Student: The target is a DUF5678 domain-containing protein from a Chloroflexota bacterium. Its sequence is: MLTVTLKPDMAEQINQMANSNQATAEDFVDSILRQHVRAFRREKIRAESNAFEEQKQSLLDQYRGEYVAVHEGKVIDHDPSLRALHLRVFAKLGHTPVLLKKVTDEPDRVLVFRSPKIVRNGA

The starting binder is a nanobody, numbered sequentially along its chain: QVQLQQSGGGLVQAGGSLRLSCAASGRTSSIYSIGWFRQAPGKEREFVGGIFIKADITTYADSVRGRFTISRDDAKATVYLQMNSLKPEDTAVYYCATDDVVFMWFDPEDLEIWGQGTQVTVSS

Backbone model:
């Protein structure tokens, strides 16, 4: 269990905002923290995607046709098998946002789903 | 932008079976995973099971392992939840969910794209 003590001025402001939203202070703070954690996780994946794109030519030279795991701007693991890479990275890092992406200079042609309106030459 | 359309719920007696469908439309090529969740009246939403589609990995909550199976039809962009040996405690609204950002786990707080829900009622 983690307990934190807010400074008096912040505690007063939190109480006022929670009351305005017809919530307890506890529920209001929990909601804000959950939103921040969600936003942080999403931004991390976007940053890893940017790092992937910035070094893409180097990755093509080294890992063409493989999947890479990008964490903190760096490739931390790679594998021809997405399944193997996923299982290994999740076992090591748990609920840490990591980008898993295939290294190719072509559009992603390995589609799991296709448009449900028109399905031709199905998988 | 991805949309999820659900079907297949209903009323069934204990011990029976149902199959739920979750059909994706829009930019479905970006979907890495689809999770199934359920919410009984007065309870919090709970994870049931999910599939990491491209990785071909399925995972299940302990309460449904061995009774529920997730499968897919890639041509129809559809994921199925086959529910066997149903119990009254399986009564809930079932939701499928996904997200446009890839995560290697299923936490309902991290998923922003949800199907509309389908009622499953299991009578004694």
């Amino acid at each position: 269990m983690l307990t934190v003590t807010l400074k008096p001025d912040m505690a007063e402001q939190i109480n006022q905002m929670a009351n305005s939203n017809q919530a307890t202070a506890e529920d209001f703070v929990d909601s804000i923290l959950r939103q921040h954690v969600r936003a942080f996780r999403r931004e991390k994946i976007r940053a890893e995607s940017n790092a992937f794109e910035e070094q893409k030519q180097s990755l093509l030279d080294q890992y063409r046709g493989e999947y890479v795991a990008v964490h903190e701007g760096k490739v931390i693991d790679h594998d021809p098998s997405l399944r193997a890479l996923h299982l290994r990275v999740f076992a090591k890092l748990g609920h840490t946002p990591v980008l898993l992406k295939k290294v190719t200079d072509e559009p992603d042609r390995v589609l799991v789903f296709r448009s449900p309106k028109i399905v031709r030459n199905g998988a | 932008q991805v949309q999820l359309q659900q079907s297949g719920g209903g009323l069934v007696q204990a011990g029976g079976s149902l199959r739920l469908s979750c059909a994706a439309s829009g930019r479905t090529s970006s979907i890495y995973s689809i999770g199934w969740f359920r919410q009984a009246p007065g309870k919090e939403r709970e994870f049931v099971g999910g599939i990491f589609i491209k990785a071909d990995i399925t995972t299940y909550a302990d309460s449904v392992r061995g009774r529920f199976t997730i499968s897919r039809d890639d041509a129809k962009a559809t994921v199925y939840l086959q529910m066997n040996s149903l119990k009254p405690e399986d009564t809930a609204v079932y939701y499928c969910a996904t997200d446009d950002v890839v995560f290697m786990w299923f936490d309902p707080e991290d998923l922003e794209i949800w199907g509309q829900g389908t009622q499953v009622t299991v009578s004694s």

Where does it sit?

Tutor: Against a helical stretch rich in arginine, including target R34, R38, R41 and R42, and a more hydrophobic one carrying L82, R83, H86, L87, V89 and F90. It also reaches the target's tail around F113. The structures and binding effects here may be believable, but all are computed, not measured. Each design is compared with its parent, the best one so far.

Student: What happens with F52S and D56W in the binder's CDR2?

Tutor: Predicted binding is much weaker. In the parent, F52 rests against target H86, and D56 has a backbone hydrogen bond with target R83. The variant cannot be placed reliably. Losing the ring or adding a bulky tryptophan could be responsible.

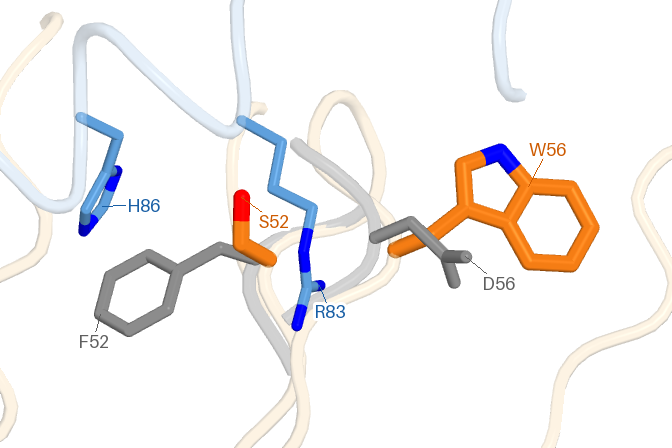
F52S and D56W overlaid on the parent's pose, with old side chains gray, new ones orange, and target R83 and H86 blue. Here and below, any dashes link polar atoms that lie close in one sampled model; the text follows the consensus of the predictions, so the two can differ.

Student: And T28Q in CDR1 with F52G?

Tutor: That comes out far behind in the prediction. Binder T28 originally touches target F113, and glycine at 52 leaves no side chain to meet target H86. No dependable pose emerges, so the new contacts are unknown.

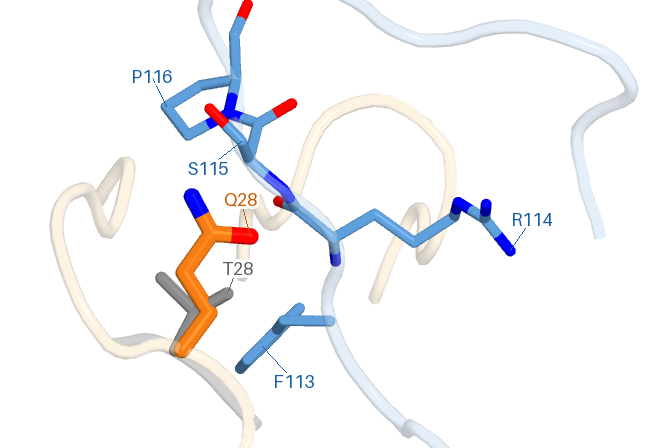
T28Q overlaid on the parent's pose, near target F113, R114, S115 and P116.

Student: How about K54G in CDR2 with F103R in CDR3?

Tutor: Predicted affinity is lower. Binder K54 lies against target L82 and V112, whereas glycine only grazes L82. Binder F103 leans on target R41, and its replacement brings a positive charge close to that arginine. Binder I53 also loses target V112, and D110 its backbone hydrogen bond to target R42. Repulsion and lost packing may both contribute.

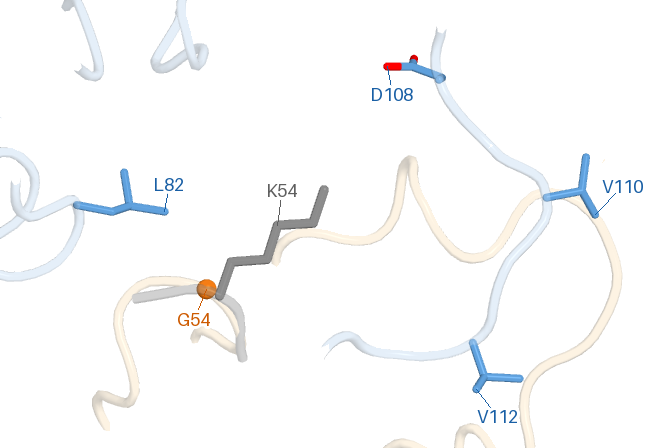
K54G with target L82, D108, V110 and V112.

Student: What about F52L and F103L?

Tutor: This design is far less likely to bind, by the model, and has no trustworthy pose. Leucine is hydrophobic but lacks the flat rings that meet target H86 and R41 in the parent. Shape may matter at one position or both.

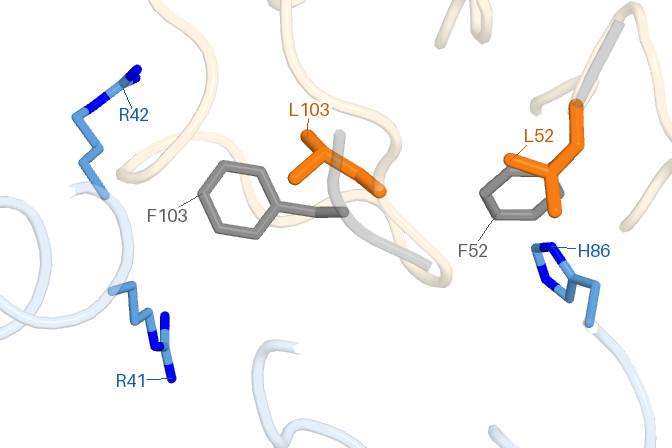
F52L and F103L overlaid on the parent's pose, with target R41, R42 and H86.

Student: What do M104D and W105Y do in CDR3?

Tutor: They are predicted to weaken binding greatly. Binder M104 nestles among target H86, V89, F90 and L100, while W105 covers target R41, F90, H95, T96 and P97. The variant's placement is uncertain, but burying aspartate's charge in methionine's greasy niche would probably be costly.

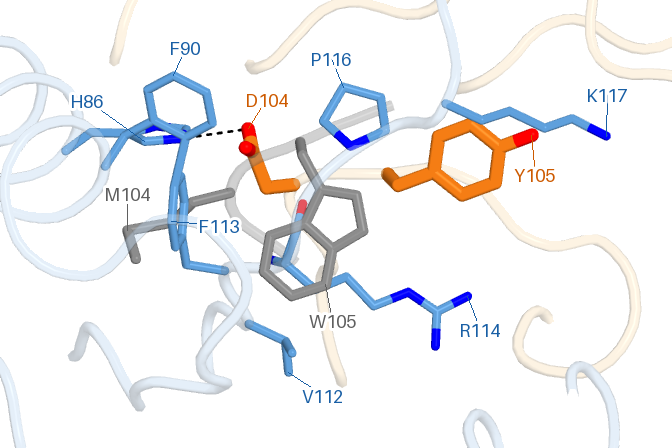
M104D and W105Y, with target residues including H86, F90 and F113.

Student: And A55P with D56G, in CDR2?

Tutor: Predicted affinity is much lower, which the local contacts don't explain. P55 keeps alanine's contact with target L82 and adds packing and a backbone hydrogen bond to R83, while G56 retains its own backbone bond to R83. Elsewhere, binder I34 and V79 lose target F113, and I53 loses target V112. Perhaps rigid proline beside flexible glycine alters how the binder sits.

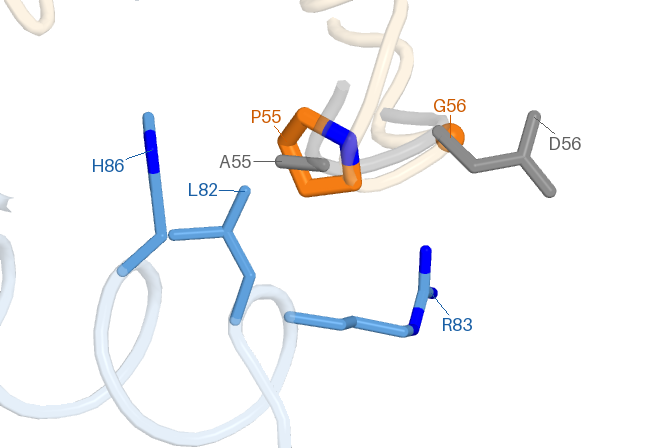
A55P and D56G beside target L82, R83 and H86.

Student: How do A55L and I57V fare in that loop?

Tutor: They come out far behind in the prediction, with no reliable placement. In the parent, small A55 meets target L82, and I57 spans target R83, H86 and L87. Leucine may crowd the first spot, or valine underfill the second.

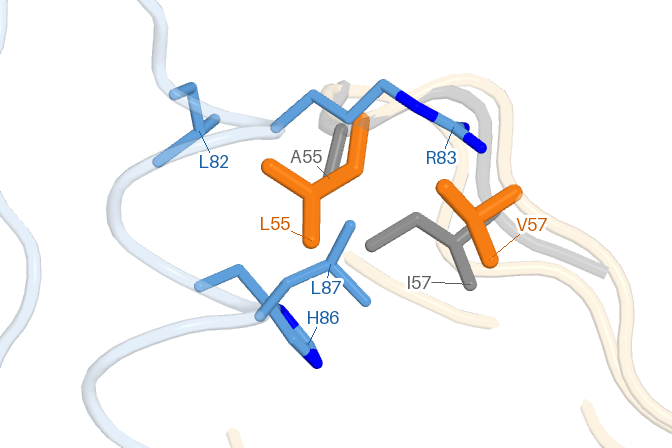
A55L and I57V overlaid on the parent's pose, with target L82, R83, H86 and L87.

Student: What about I57P with V102I in CDR3?

Tutor: Predicted binding is far weaker, and the new contacts are unresolved. Binder V102 only brushes target I45 in the parent, so I suspect the proline, which removes I57's broad contact surface and constrains the backbone. The pair doesn't isolate it, though.

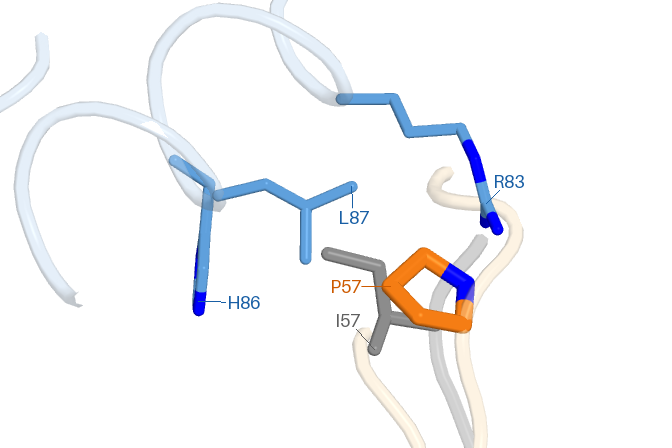
I57P overlaid on the parent's pose, with target R83, H86 and L87.

Student: And K54F with E112D in CDR3?

Tutor: The model makes this much less likely to bind. F54 meets target L111 instead of L82 and V112. The shorter D112 gives up glutamate's packing against target R42, but forms salt bridges with R38 and R42. Binder E109 loses its backbone hydrogen bond to target R38, and binder I34 and I53 lose target F113 and V112. An added salt bridge doesn't guarantee a gain.

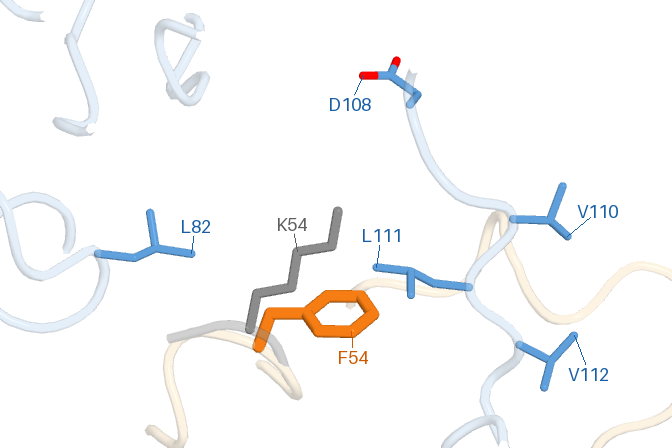
K54F with target L82, D108, V110, L111 and V112.

Student: What happens with V101Q and F103H in CDR3?

Tutor: Predicted binding is stronger, and this design becomes the parent. Q101 keeps valine's contacts with target R42 and I45 and adds a hydrogen bond to R42's backbone, which valine's side chain cannot make. H103 has no lasting contact, where phenylalanine met target R41. Binder M104 gains target V98, while binder I31 loses target F113, and I53 and K54 lose target V112. The new hydrogen bond plausibly helps, but neither change is seen alone.

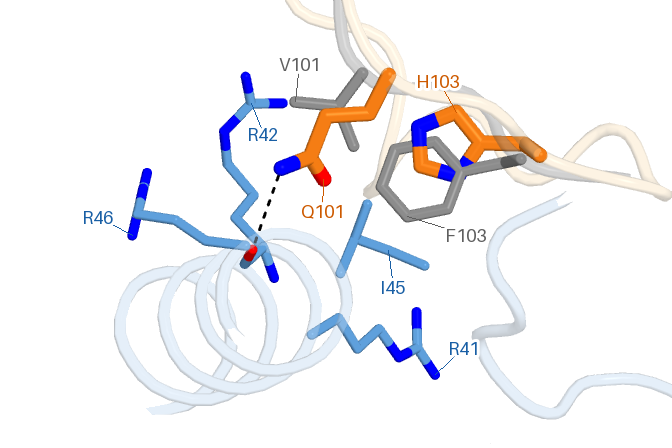
V101Q and F103H with target R41, R42, I45 and R46.

Student: What about D99K and D100P, also in CDR3?

Tutor: They are predicted to weaken binding sharply. Both parent aspartates form salt bridges with target R42. No convincing pose results, but reversing one charge and removing the other probably undoes that pairing, and proline may distort the loop.

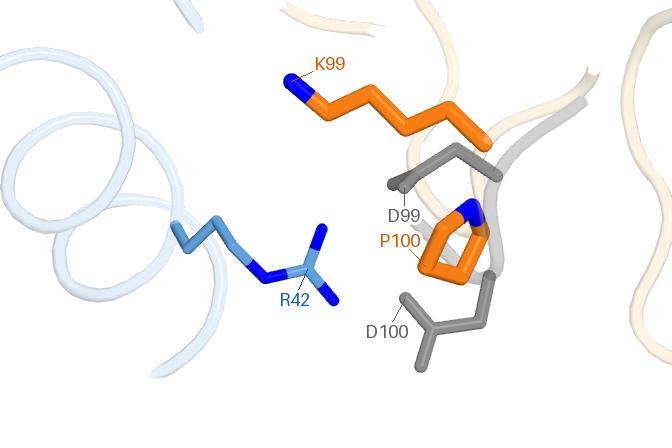
D99K and D100P overlaid on the parent's pose, with target R42.

Student: And A55S with D56G?

Tutor: Predicted affinity is far lower, and the placement is unclear. Serine brings a polar group to the position facing target L82, and glycine may loosen the backbone beside target R83. Both designs containing D56G fall far behind, but both also change A55.

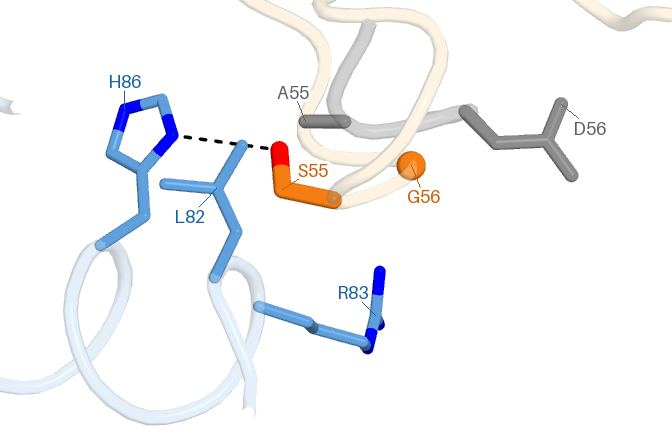
A55S and D56G with target L82, R83 and H86.

Student: How about K54Q and M104F?

Tutor: This comes out far behind in the prediction. Binder position 54 just skims target L82 either way. F104 keeps target H86, V89, F90 and L100 but loses V98. Binder D99 loses its salt bridge to target R42, and Q101 loses its hydrogen bond there and its contact with target I45. The stiff ring may fit less well than flexible methionine and displace the loop.

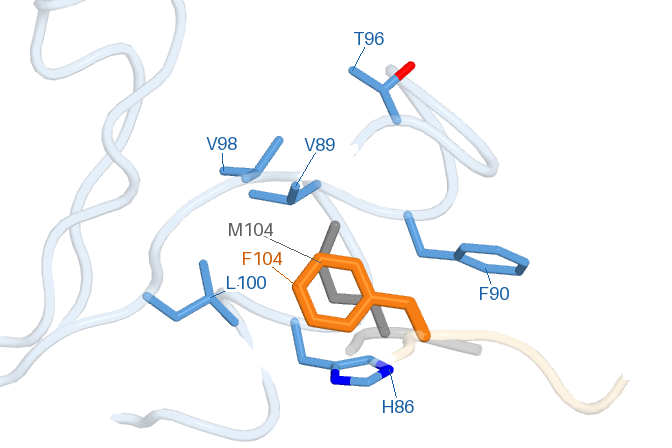
M104F among target H86, V89, F90, T96, V98 and L100.

Student: What happens with F52Y and D100S?

Tutor: By the model, this design is far less likely to bind. In the parent, binder F52 lies against target H86 and binder D100 pairs with target R42, but the variant's contacts cannot be read with confidence. Tyrosine keeps the ring and adds a hydroxyl that may not fit, while serine cannot form a salt bridge. Either change could account for the drop.

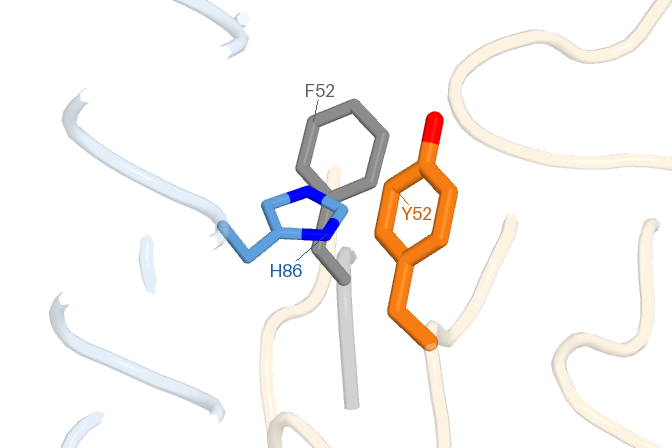
F52Y with target H86.

Student: What do E109Y and D110Y do in CDR3?

Tutor: Predicted binding is weaker. Y109 keeps the contact with target R34 and the backbone hydrogen bond to R38, and Y110 lies against target V37 and R41. But the acids' salt bridges to R34 and R41 are gone, as is binder D99's to R42. Binder Q101 and W105 also lose target I45 and T96. Neutral rings seem a poor substitute for opposite charge here.

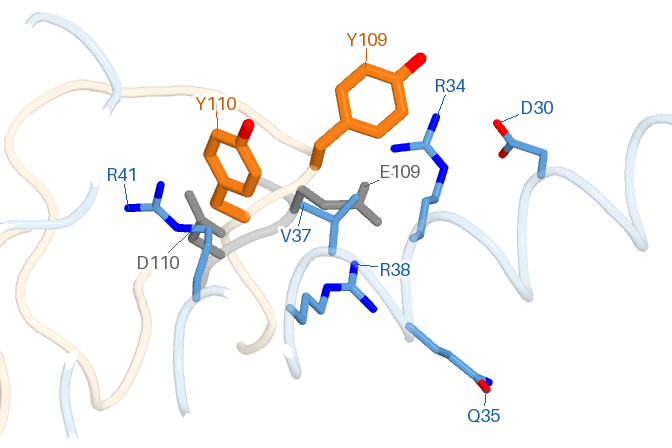
E109Y and D110Y with target residues including R34, V37, R38 and R41.

Student: And S29L in CDR1 with W105H in CDR3?

Tutor: Predicted affinity is higher, so both changes are kept. Binder position 29 only grazes the target, at R109 and V110 before and R109 and S115 after. Binder W105 covers target F90, H95, T96 and P97; the smaller histidine keeps only H95 of these, but hydrogen bonds to target R41. The pose shifts, and binder D107 trades a salt bridge with target R41 for packing and a hydrogen bond with target H95. These new polar contacts may explain the gain, though the two changes cannot be separated.

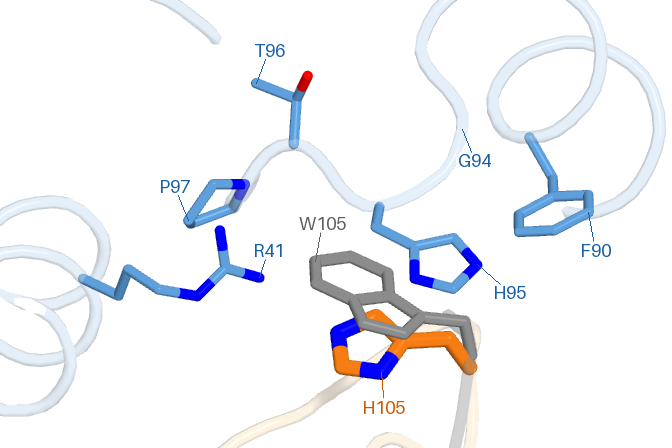
W105H with target R41, F90, G94, H95, T96 and P97.

Student: Which design is best overall?

Tutor: That one, carrying S29L, V101Q, F103H and W105H. It comes out far ahead of the start in the prediction, with a confidently modelled interface. Its sequence is: QVQLQQSGGGLVQAGGSLRLSCAASGRTLSIYSIGWFRQAPGKEREFVGGIFIKADITTYADSVRGRFTISRDDAKATVYLQMNSLKPEDTAVYYCATDDQVHMHFDPEDLEIWGQGTQVTVSS

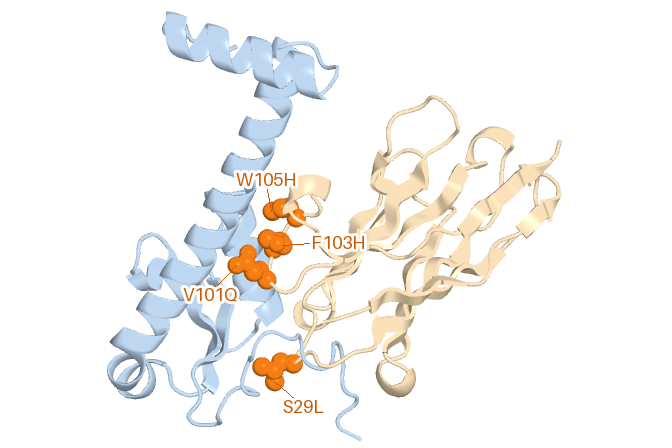
The whole final complex, with the target pale blue, the binder pale orange, and side chains that differ from the start as orange spheres.

Student: So what does this target want from a binder?

Tutor: The predictions favor acidic CDR3 side chains facing its arginines: binder D99, D100 and E112 for target R42, binder D110 for target R41, and binder E109 for target R34. Around target H86, they favor closely fitted packing, with binder Y32, phenylalanine at 52, small alanine at 55, isoleucine at 57 and flexible methionine at 104. Hydrogen bonding side chains, glutamine at binder 101 and histidine at 105, accompany the gains.

They disfavor removing or reversing those negative charges, placing a positive charge beside target R41, replacing binder F52 or M104, and putting proline or glycine into CDR2. Since the changes all come in pairs, each preference at a single position remains an inference.